# Side-chain changes in a minibinder against ribosome-binding factor A

The target is ribosome-binding factor A.

Target sequence: MNLLYSKQPTQRQLVIASSIQQVVSKAFVTQEIYHPNLEDTMMVFPFVKITADLKIATIYVDCLNKDKVKGVLEILKSLTVEIRKLIANKLKLKYTPEIRFVEDTITQKQSNLLRLIDNIS

Starting binder sequence: ESEIFEVIIEIFDEFEKKEKSEEEIIEALNEFKDAKDRKVRYLAAFLLQVVIALKEEKESKEGNKKLSKKFYKKLMKFADKFEKEEEHQ

Structure prediction before any mutation:
């Protein structure tokens, strides 16, 4: 189920990762976090991976135009302190994980595999 | 492809007009998250984020209407880009 993990994640990892994904997604929809260069950008956050020690969360990002993803990631990186504060406030964790933003290439790999399977008659 | 895209736009229109429950809209959009076309998957995923966020915003009635209308406008811009990207590959 979770191709992001080298071994099966705990329930706590899954719940925290899902909660982070929802907090971040909602923050940009409702403009709790705002950046003028993201105003007209539709961002998708398909999933979040968190380490077993809960110290590092990787937030995966997709955009319609793949050429824009690098620029979006740089903007998100500049917002890291604000986003991490929001996560801490919403989730009430004793220690809020460090966050990183990366391009989602995993969903594309899964889709390519499904197309290959469909083409084998 | 443009037919599927128009179906997704209609689902969001039903959400904006409150013609269906949020749960019904989420279920309808989930049908497209495994679509073969990347742009369809992307649009469905994006609209799911919007709908879920507005559901959790807990009845900011006027705020939710403004956000819904704003995202409808973004959806129409996306439709225009979708046609142009089909033309170029």
């Amino acid at each position: 189920m979770n191709l992001l993990y080298s071994k099966q994640p705990t329930q706590r990892q899954l719940v925290i990762a899902s909660s982070i994904q929802q907090v971040v997604s909602k923050a940009f929809v409702t403009q709790e976090i705002y950046h003028p260069n993201l105003e007209d950008t539709m961002m998708v956050f398909p999933f979040v991976k968190i380490t077993a020690d809960l110290k590092i969360a990787t937030i995966y990002v997709d955009c319609l135009n793949k050429d824009k993803v690098k620029g979006v990631l740089e903007i998100l990186k500049s917002l890291t302190v604000e986003i991490r504060k929001l996560i801490a406030n919403k989730l009430k964790l004793k220690y809020t994980p460090e966050i990183r933003f990366v391009e989602d290439t995993i969903t594309q790999k899964q889709s390519n595999l499904l197309r290959l399977i469909d083409n084998i008659s | 492809e443009s037919e599927i895209f128009e179906v997704i736009i209609e689902i969001f229109d039903e959400f904006e007009k409150k013609e269906k429950s949020e749960e019904e809209i989420i279920e309808a959009l989930n049908e497209f998250k495994d679509a073969k076309d990347r742009k369809v998957r992307y649009l469905a995923a994006f609209l799911l984020q919007v709908v879920i966020a507005l559901k959790e915003e807990k009845e900011s009635k006027e705020g939710n209407k403004k956000l819904s209308k704003k995202f409808y406008k973004k959806l129409m811009k996306f439709a225009d880009k979708f046609e142009k990207e089909e033309e170029h590959q």

Every structure and every statement about binding here comes from computation, with no experimental measurement behind it.

## Lys74→Glu

Lys74→Glu is predicted to be unfavorable for binding the target. Lys74, on the binder's fourth helix, hydrogen bonds to the backbone of target Glu39 and lies against target Met42. Glutamate gives up that bond and only grazes the methionine. The weaker packing probably matters, as may a negative charge placed near the target's acidic Glu39 and Asp40. Lysine stays.

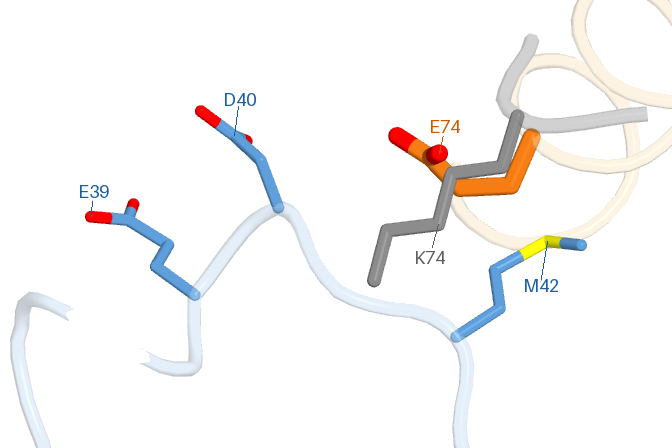
Lys74→Glu beside target Glu39, Asp40 and Met42, with the old side chain in gray, the new one in orange and target residues in blue. Each close-up shows one of several predicted models, with close polar atoms joined by dashes; the text counts only contacts that most of the models share.

## Phe78→Ile

With Phe78→Ile, the binder is expected to bind less tightly. One turn further along the fourth helix, Phe78 spans target Met42 and Leu64, whereas isoleucine reaches only Met42. The pose shifts, and binder Lys74 loses its bond to the target's Glu39 backbone. Hydrophobicity alone seems insufficient here without the ring's reach, and the working design keeps phenylalanine.

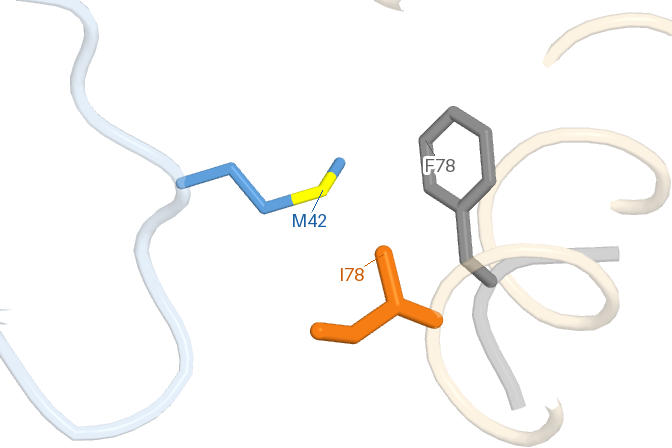
Phe78→Ile near target Met42, with the old binder superimposed on the new pose.

## Lys36→Phe

For the Lys36→Phe variant, the modelled interface binds worse. Lys36 sits in a binder loop and just brushes target Arg115, while phenylalanine finds no lasting partner. The binder nevertheless shifts. Among other rearrangements, its Arg41 gains a salt bridge to target Asp104, its Arg38 loses a bond to the target's Leu64 backbone, and its Ala53 leaves target Lys26 and Val29. Local contacts do not explain the movement. The change is dropped.

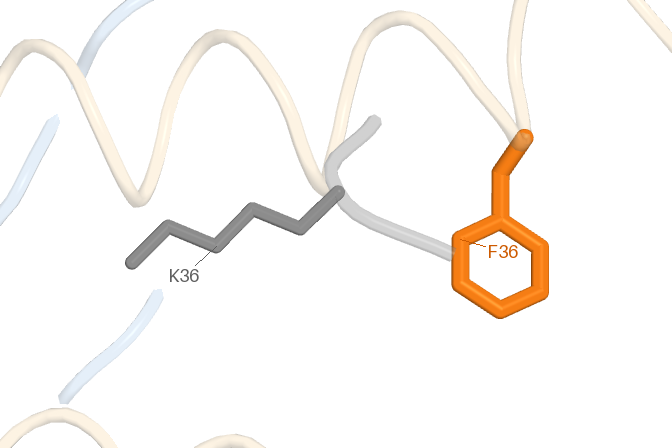
Lys36→Phe, with the old binder superimposed on the new pose and no target residue near enough to draw.

## Tyr42→Leu

The prediction for Tyr42→Leu is favorable. On the binder's third helix, Tyr42 hydrogen bonds to the backbones of target Met42 and Leu64 and also touches Val44, Asp62 and Cys63. Leucine retains only nonbonded contact with target Val44, Asp62 and Leu64. Nearby, binder Leu43 now reaches target Leu64, while binder Phe46 leaves target Val44.

The contacts alone do not account for the gain. Possibly a compact aliphatic group seats the helix more comfortably and avoids the cost of burying a hydroxyl. This candidate becomes the working design.

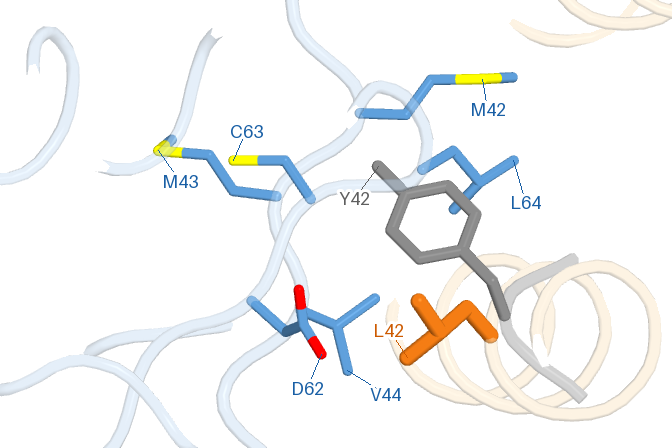
Tyr42→Leu among target Met42, Val44, Asp62, Cys63 and Leu64.

## Lys77→Arg

With Lys77→Arg, the binder is expected to bind about as tightly as before. Lys77, on the fourth helix, has no stable target contact in this model, and arginine only skims target Asp40. Exchanging one positive side chain for another at the rim appears to matter little, so lysine remains.

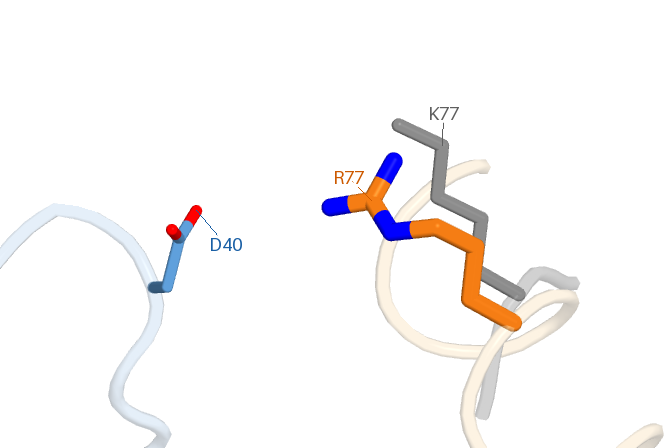
Lys77→Arg next to target Asp40.

## Arg38→Leu, Gln49→Val and Val50→Tyr

For the variant with Arg38→Leu, Gln49→Val and Val50→Tyr, predicted binding is far worse. All of these lie on the third helix. Binder Arg38 normally forms a salt bridge with target Asp62, Gln49 bonds to the backbones of target Met43 and Phe45, and Val50 lightly touches target Val29.

The candidate has no reliable bound arrangement, so its new contacts cannot be read. Leucine and valine cannot supply those polar interactions, and tyrosine may crowd the interface, but no single change can be blamed. None is kept.

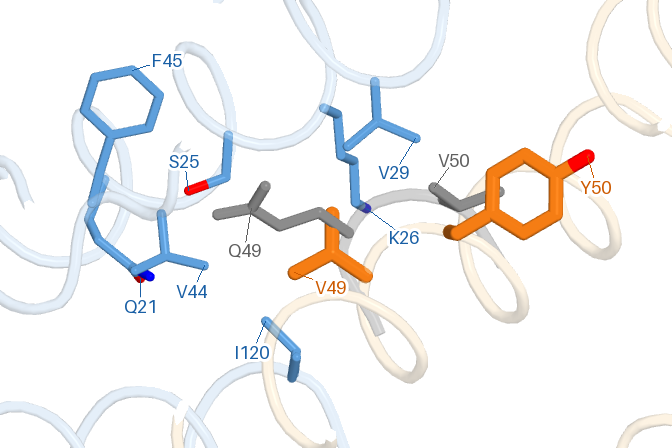
Gln49→Val and Val50→Tyr with target Ser25, Lys26, Val29, Val44 and Phe45.

## Phe46→Tyr, Gly63→Arg and Phe71→His

Together, Phe46→Tyr, Gly63→Arg and Phe71→His are computed to be favorable. On the third helix, Tyr46 lies against target Met42 as phenylalanine did. On the fourth, Arg63 reaches the backbone of target Thr30 with a hydrogen bond, where glycine had no steady contact. His71 preserves the old ring's packing against target Val29 and adds a bond to its backbone.

Binder Leu54 also meets target Val29, and binder Leu67 and Lys70 meet target Gln31. Polar groups anchoring the end of this target helix plausibly help, though the credit cannot be divided. The whole set enters the working design.

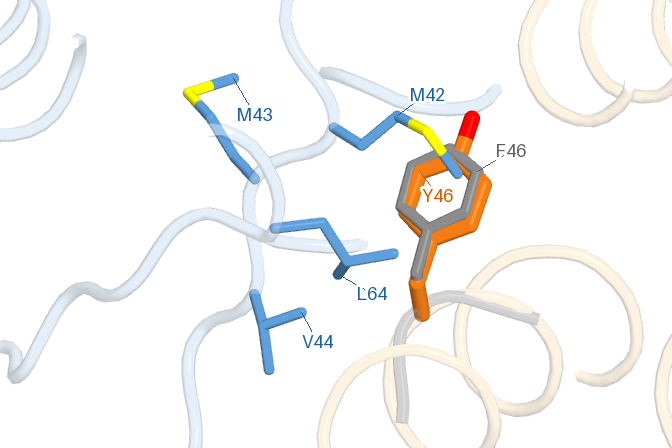
Phe46→Tyr beside target Met42, Met43, Val44 and Leu64.

## Lys70→Gln, His71→Leu and Lys74→Trp

With Lys70→Gln, His71→Leu and Lys74→Trp, the binder is expected to bind much less tightly. Along the fourth helix, Gln70 hydrogen bonds to target Gln31 but lacks the lysine's salt bridge to target Glu39. Leu71 loses both the packing and the bond at target Val29, from which binder Leu54 also withdraws. Trp74 rests on target Asp40 and Met42, without lysine's backbone bonds to target Glu39 and Thr41.

Losing the hold on Val29 and the salt bridge are plausible causes, although the combination leaves this open. The working design is unchanged.

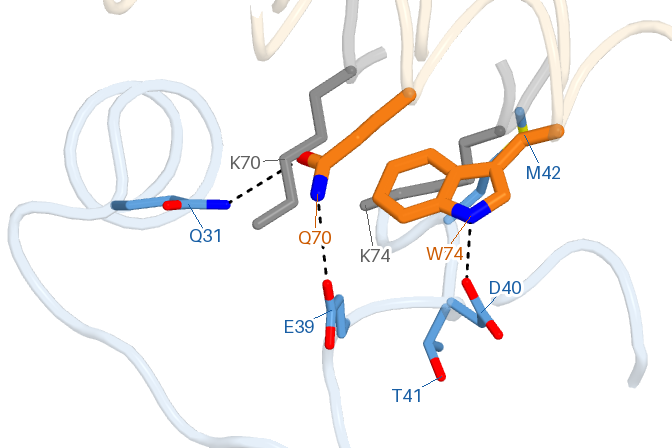
Lys74→Trp and Lys70→Gln near target Gln31, Glu39, Asp40, Thr41 and Met42.

## Asp37→Tyr, Ala53→Trp and Lys74→His

For the Asp37→Tyr, Ala53→Trp and Lys74→His variant, the interface is predicted to bind worse. Binder loop position 37 makes no lasting contact with either side chain. On the third helix, Trp53 extends the alanine's contact with target Lys26 and Val29 to Gln22 and Ser25, hydrogen bonding to the serine. His74 keeps the bond to target Glu39, loses the one to Thr41, and lies along Glu39, Asp40 and Met42.

Meanwhile, binder Leu42 and Ala45 both leave target Val44. The bulky indole may lever the helix away, trading central packing for peripheral contact, but it is not tested alone. The candidate is set aside.

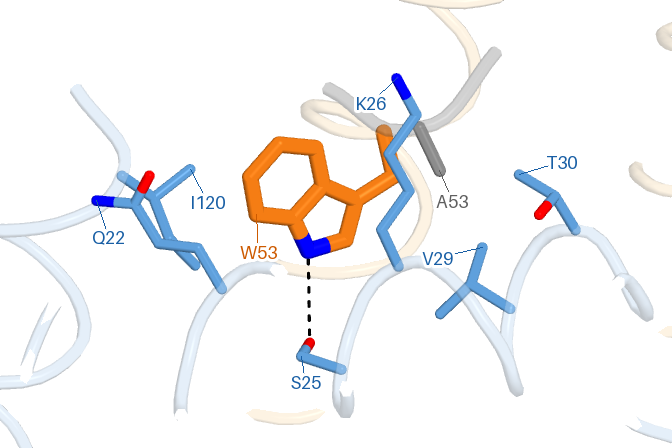
Ala53→Trp with target Gln22, Ser25, Lys26, Val29 and Thr30.

## Leu67→Glu

Leu67→Glu is unfavorable in the prediction. From the fourth helix, Leu67 covers target Thr30 and Gln31. Glutamate leaves both and makes only glancing contact with target Val29, while binder Lys70 stops packing against target Gln31. This spot appears to prefer a nonpolar side chain even though its partners are polar, presumably because it meets their carbon atoms. Leucine stays.

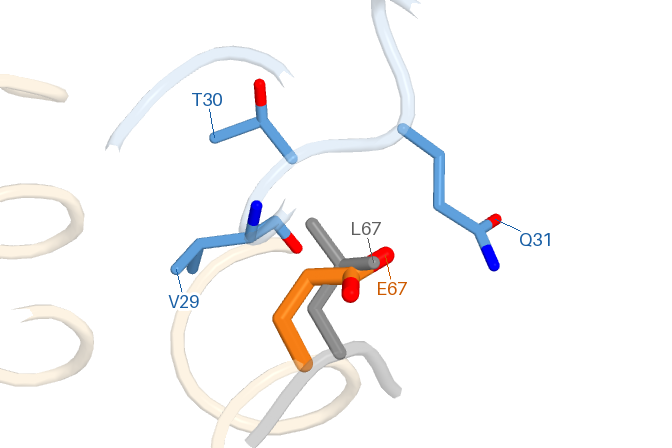
Leu67→Glu beside target Val29, Thr30 and Gln31.

## Leu42→Val, Ala53→Glu and Leu67→Asn

With Leu42→Val, Ala53→Glu and Leu67→Asn, weaker binding is expected. The shorter Val42 touches target Cys63 and Leu64 but no longer Val44 or Asp62. Glu53 adds contact with target Ser25, yet forms no salt bridge with the adjacent Lys26. Asn67 retains target Thr30 and loses Gln31.

Binder Ala45 also leaves target Val44, and binder Lys74 loses its bond to target Glu39. New bonds from binder Arg38 and Gln49 apparently do not compensate. Thinner nonpolar packing is a reasonable explanation for the set as a whole, which is not carried forward.

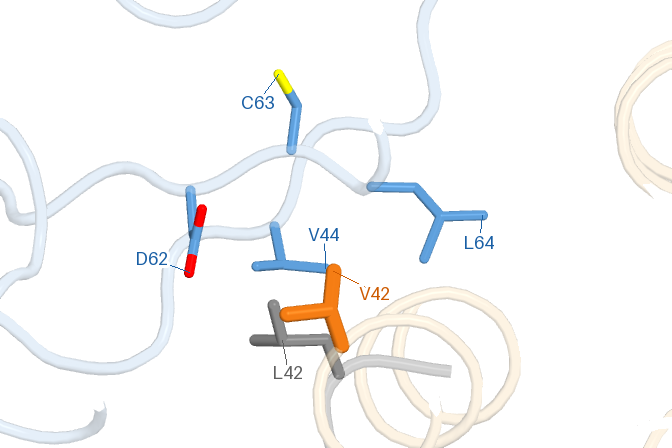
Leu42→Val among target Val44, Asp62, Cys63 and Leu64.

## Arg38→Phe

For the Arg38→Phe variant, the computed interface binds about the same. Arginine offers a salt bridge to target Asp62, a backbone bond to Cys63 and contact with Lys66. Phenylalanine instead settles against target Thr107 and Gln108, while binder Tyr46 replaces Ala45 against target Val44. The salt bridge thus seems replaceable, perhaps because new packing offsets it. With no clear gain, arginine remains.

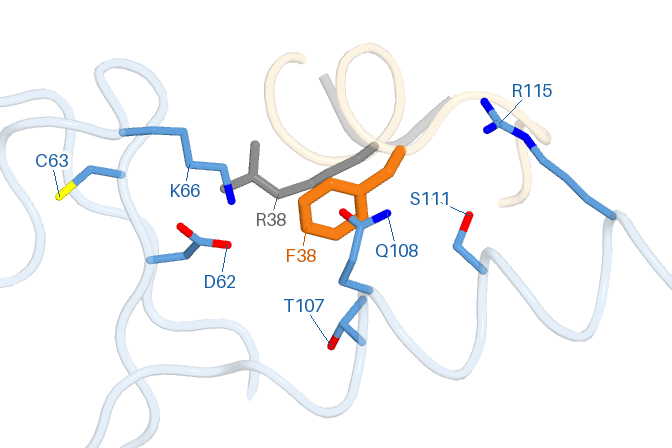
Arg38→Phe with target Asp62, Cys63, Lys66, Thr107 and Gln108.

## Ala28→Leu

Ala28→Leu has essentially no predicted effect on binding. The position lies on the binder's second helix, and neither side chain holds a contact with the target. The extra nonpolar surface has no target partner, and the working design keeps alanine.

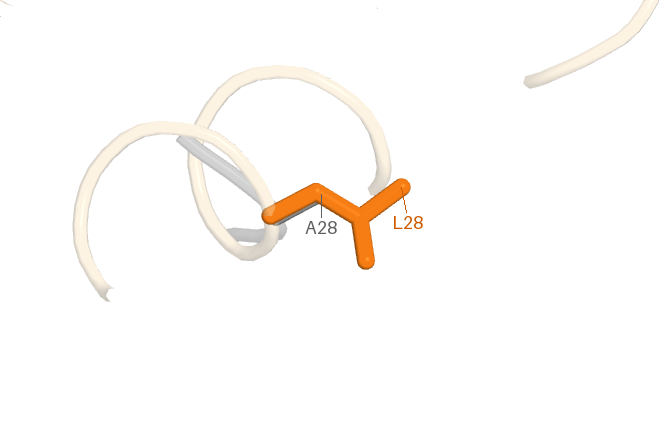
Ala28→Leu, with no target residue within drawing range.

## Tyr46→Phe, Val50→His and Lys77→Glu

With Tyr46→Phe, Val50→His and Lys77→Glu, the binder is expected to bind far more weakly. Phe46 keeps target Met42 and adds Val44, and His50 touches target Val29 as valine does. Lys77 forms a salt bridge with target Asp40 in the current working design, but glutamate makes no sustained contact. Binder Leu42 and Ala45 leave target Val44, and binder Lys70 leaves target Gln31.

Charge repulsion near Asp40 and a larger, polar ring against Val29 could both contribute. The result does not establish that the Tyr46 hydroxyl matters. None of these changes is kept.

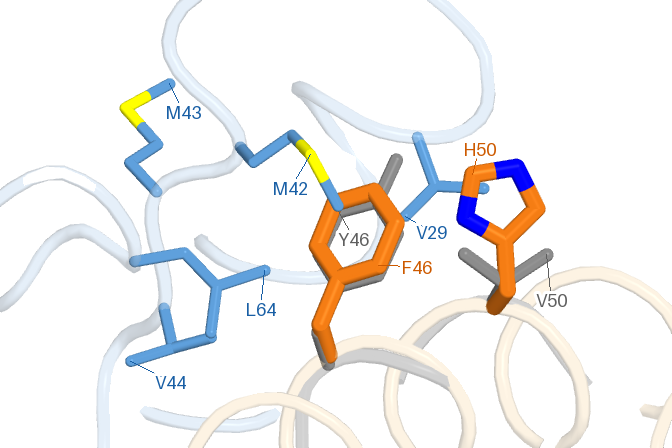
Tyr46→Phe and Val50→His near target Val29, Met42, Met43, Val44 and Leu64.

## Gln49→Met, Ala53→Gln and Phe78→Ser

For the Gln49→Met, Ala53→Gln and Phe78→Ser variant, modelled binding is worse. Met49 touches target Ser25, Val29 and Val44 but cannot reproduce the amide's bonds to the target backbone at Met43 and Phe45. Gln53 has the same partners as alanine. Ser78 scarcely reaches target Met42 and Leu64, echoing the lost coverage seen with isoleucine.

Binder Ala45 leaves target Val44, while binder Lys33 gains a salt bridge to target Asp118. The central losses probably outweigh that outlying gain, and the working design stands.

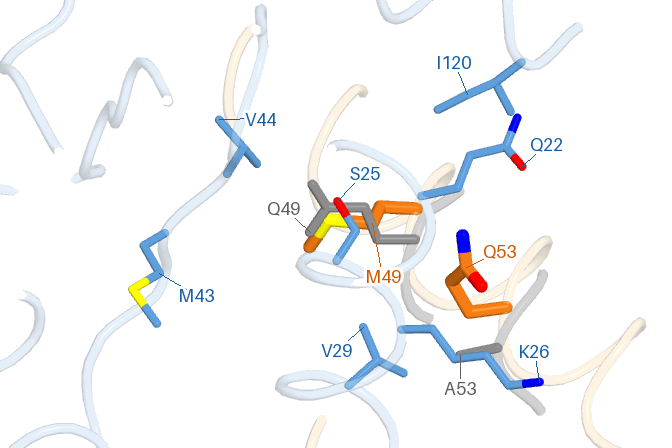
Gln49→Met and Ala53→Gln with target Ser25, Lys26, Val29, Met43 and Val44.

## Lys74→Leu

The computed outcome for Lys74→Leu is favorable. Leucine surrenders the backbone bonds to target Glu39 and Thr41 and lies against target Asp40 and Met42. Binder Lys70 takes up a bond to the Glu39 backbone, and binder Phe78 extends to target Asn65. Binder Arg38 loses target Cys63 and Lys66, and binder Leu54 loses target Val29.

Set beside the glutamate result, this suggests that position 74 benefits more from nonpolar packing than from its own hydrogen bonds. Tryptophan and histidine also touch Met42, but their accompanying changes prevent a fair comparison. Leu74 joins the working design.

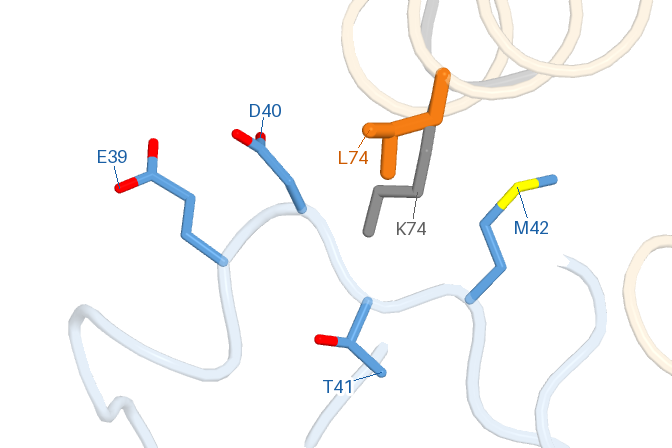
Lys74→Leu beside target Glu39, Asp40, Thr41 and Met42.

## Ala53→Ser

With Ala53→Ser, the binder is expected to bind less tightly. Serine touches target Lys26 and Val29 just as alanine does. Binder Phe78 loses target Asn65, while binder Arg38 and Leu54 recover the contacts they lost with Leu74. These exchanges do not clearly explain the decline. A hydroxyl without a bonding partner may be costly against these carbon surfaces, and serine is also a poorer helix former. Alanine stays.

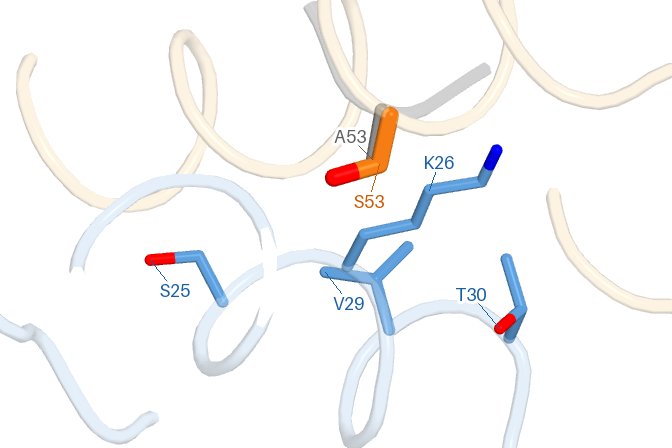
Ala53→Ser near target Ser25, Lys26, Val29 and Thr30.

## The resulting design

The best design overall carries Tyr42→Leu, Phe46→Tyr, Gly63→Arg, Phe71→His and Lys74→Leu. It is predicted to bind far better than the starting binder, and its interface is modelled with confidence.

Final binder sequence: ESEIFEVIIEIFDEFEKKEKSEEEIIEALNEFKDAKDRKVRLLAAYLLQVVIALKEEKESKERNKKLSKKHYKLLMKFADKFEKEEEHQ

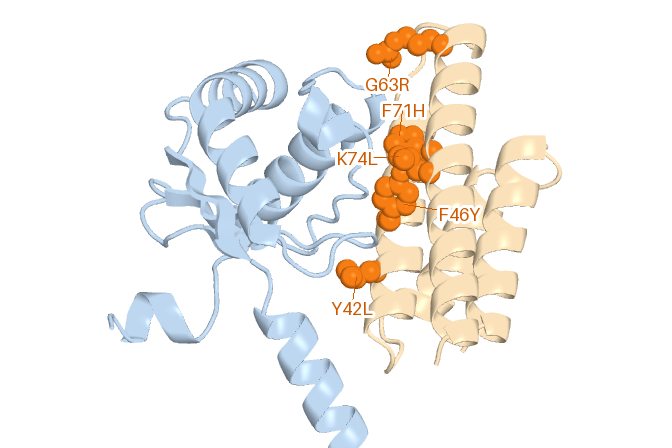
The whole final complex, with the target in pale blue, the binder in pale orange and side chains that differ from the start as orange spheres.

## What this target wants from a binder

The predictions favor nonpolar coverage of target Met42, Val44 and Leu64 by the binder's third and fourth helices. On the binder, that means leucine at 42 and 74 and an aromatic ring at 78, with Leu43, Ala45 and Tyr46 completing the patch. Near target Lys26, Val29, Thr30 and Gln31, they favor alanine at binder position 53 and leucine at 67. Every replacement at 53 comes with weaker predicted binding, though only serine is tested alone.

Around this packing, the favored design bonds to the target backbone: binder Gln49 to Met43 and Phe45, Arg63 to Thr30, Lys70 to Glu39, and His71 to Val29. Support for these residues, and for a small Val50, comes only from combined changes. Binder position 38 accepts arginine or phenylalanine, while the substitutions at 28 and the like-charged one at 77 make little difference.

The predictions argue against glutamate at binder positions 67 and 74, a smaller side chain at 78 and phenylalanine at loop position 36. More tentatively, they disfavor a negative charge facing target Asp40, bulk at binder positions 50 and 53, and changes that pull binder Leu42 away from target Val44. Added contacts alone are a poor guide, since both favorable leucine substitutions give up hydrogen bonds.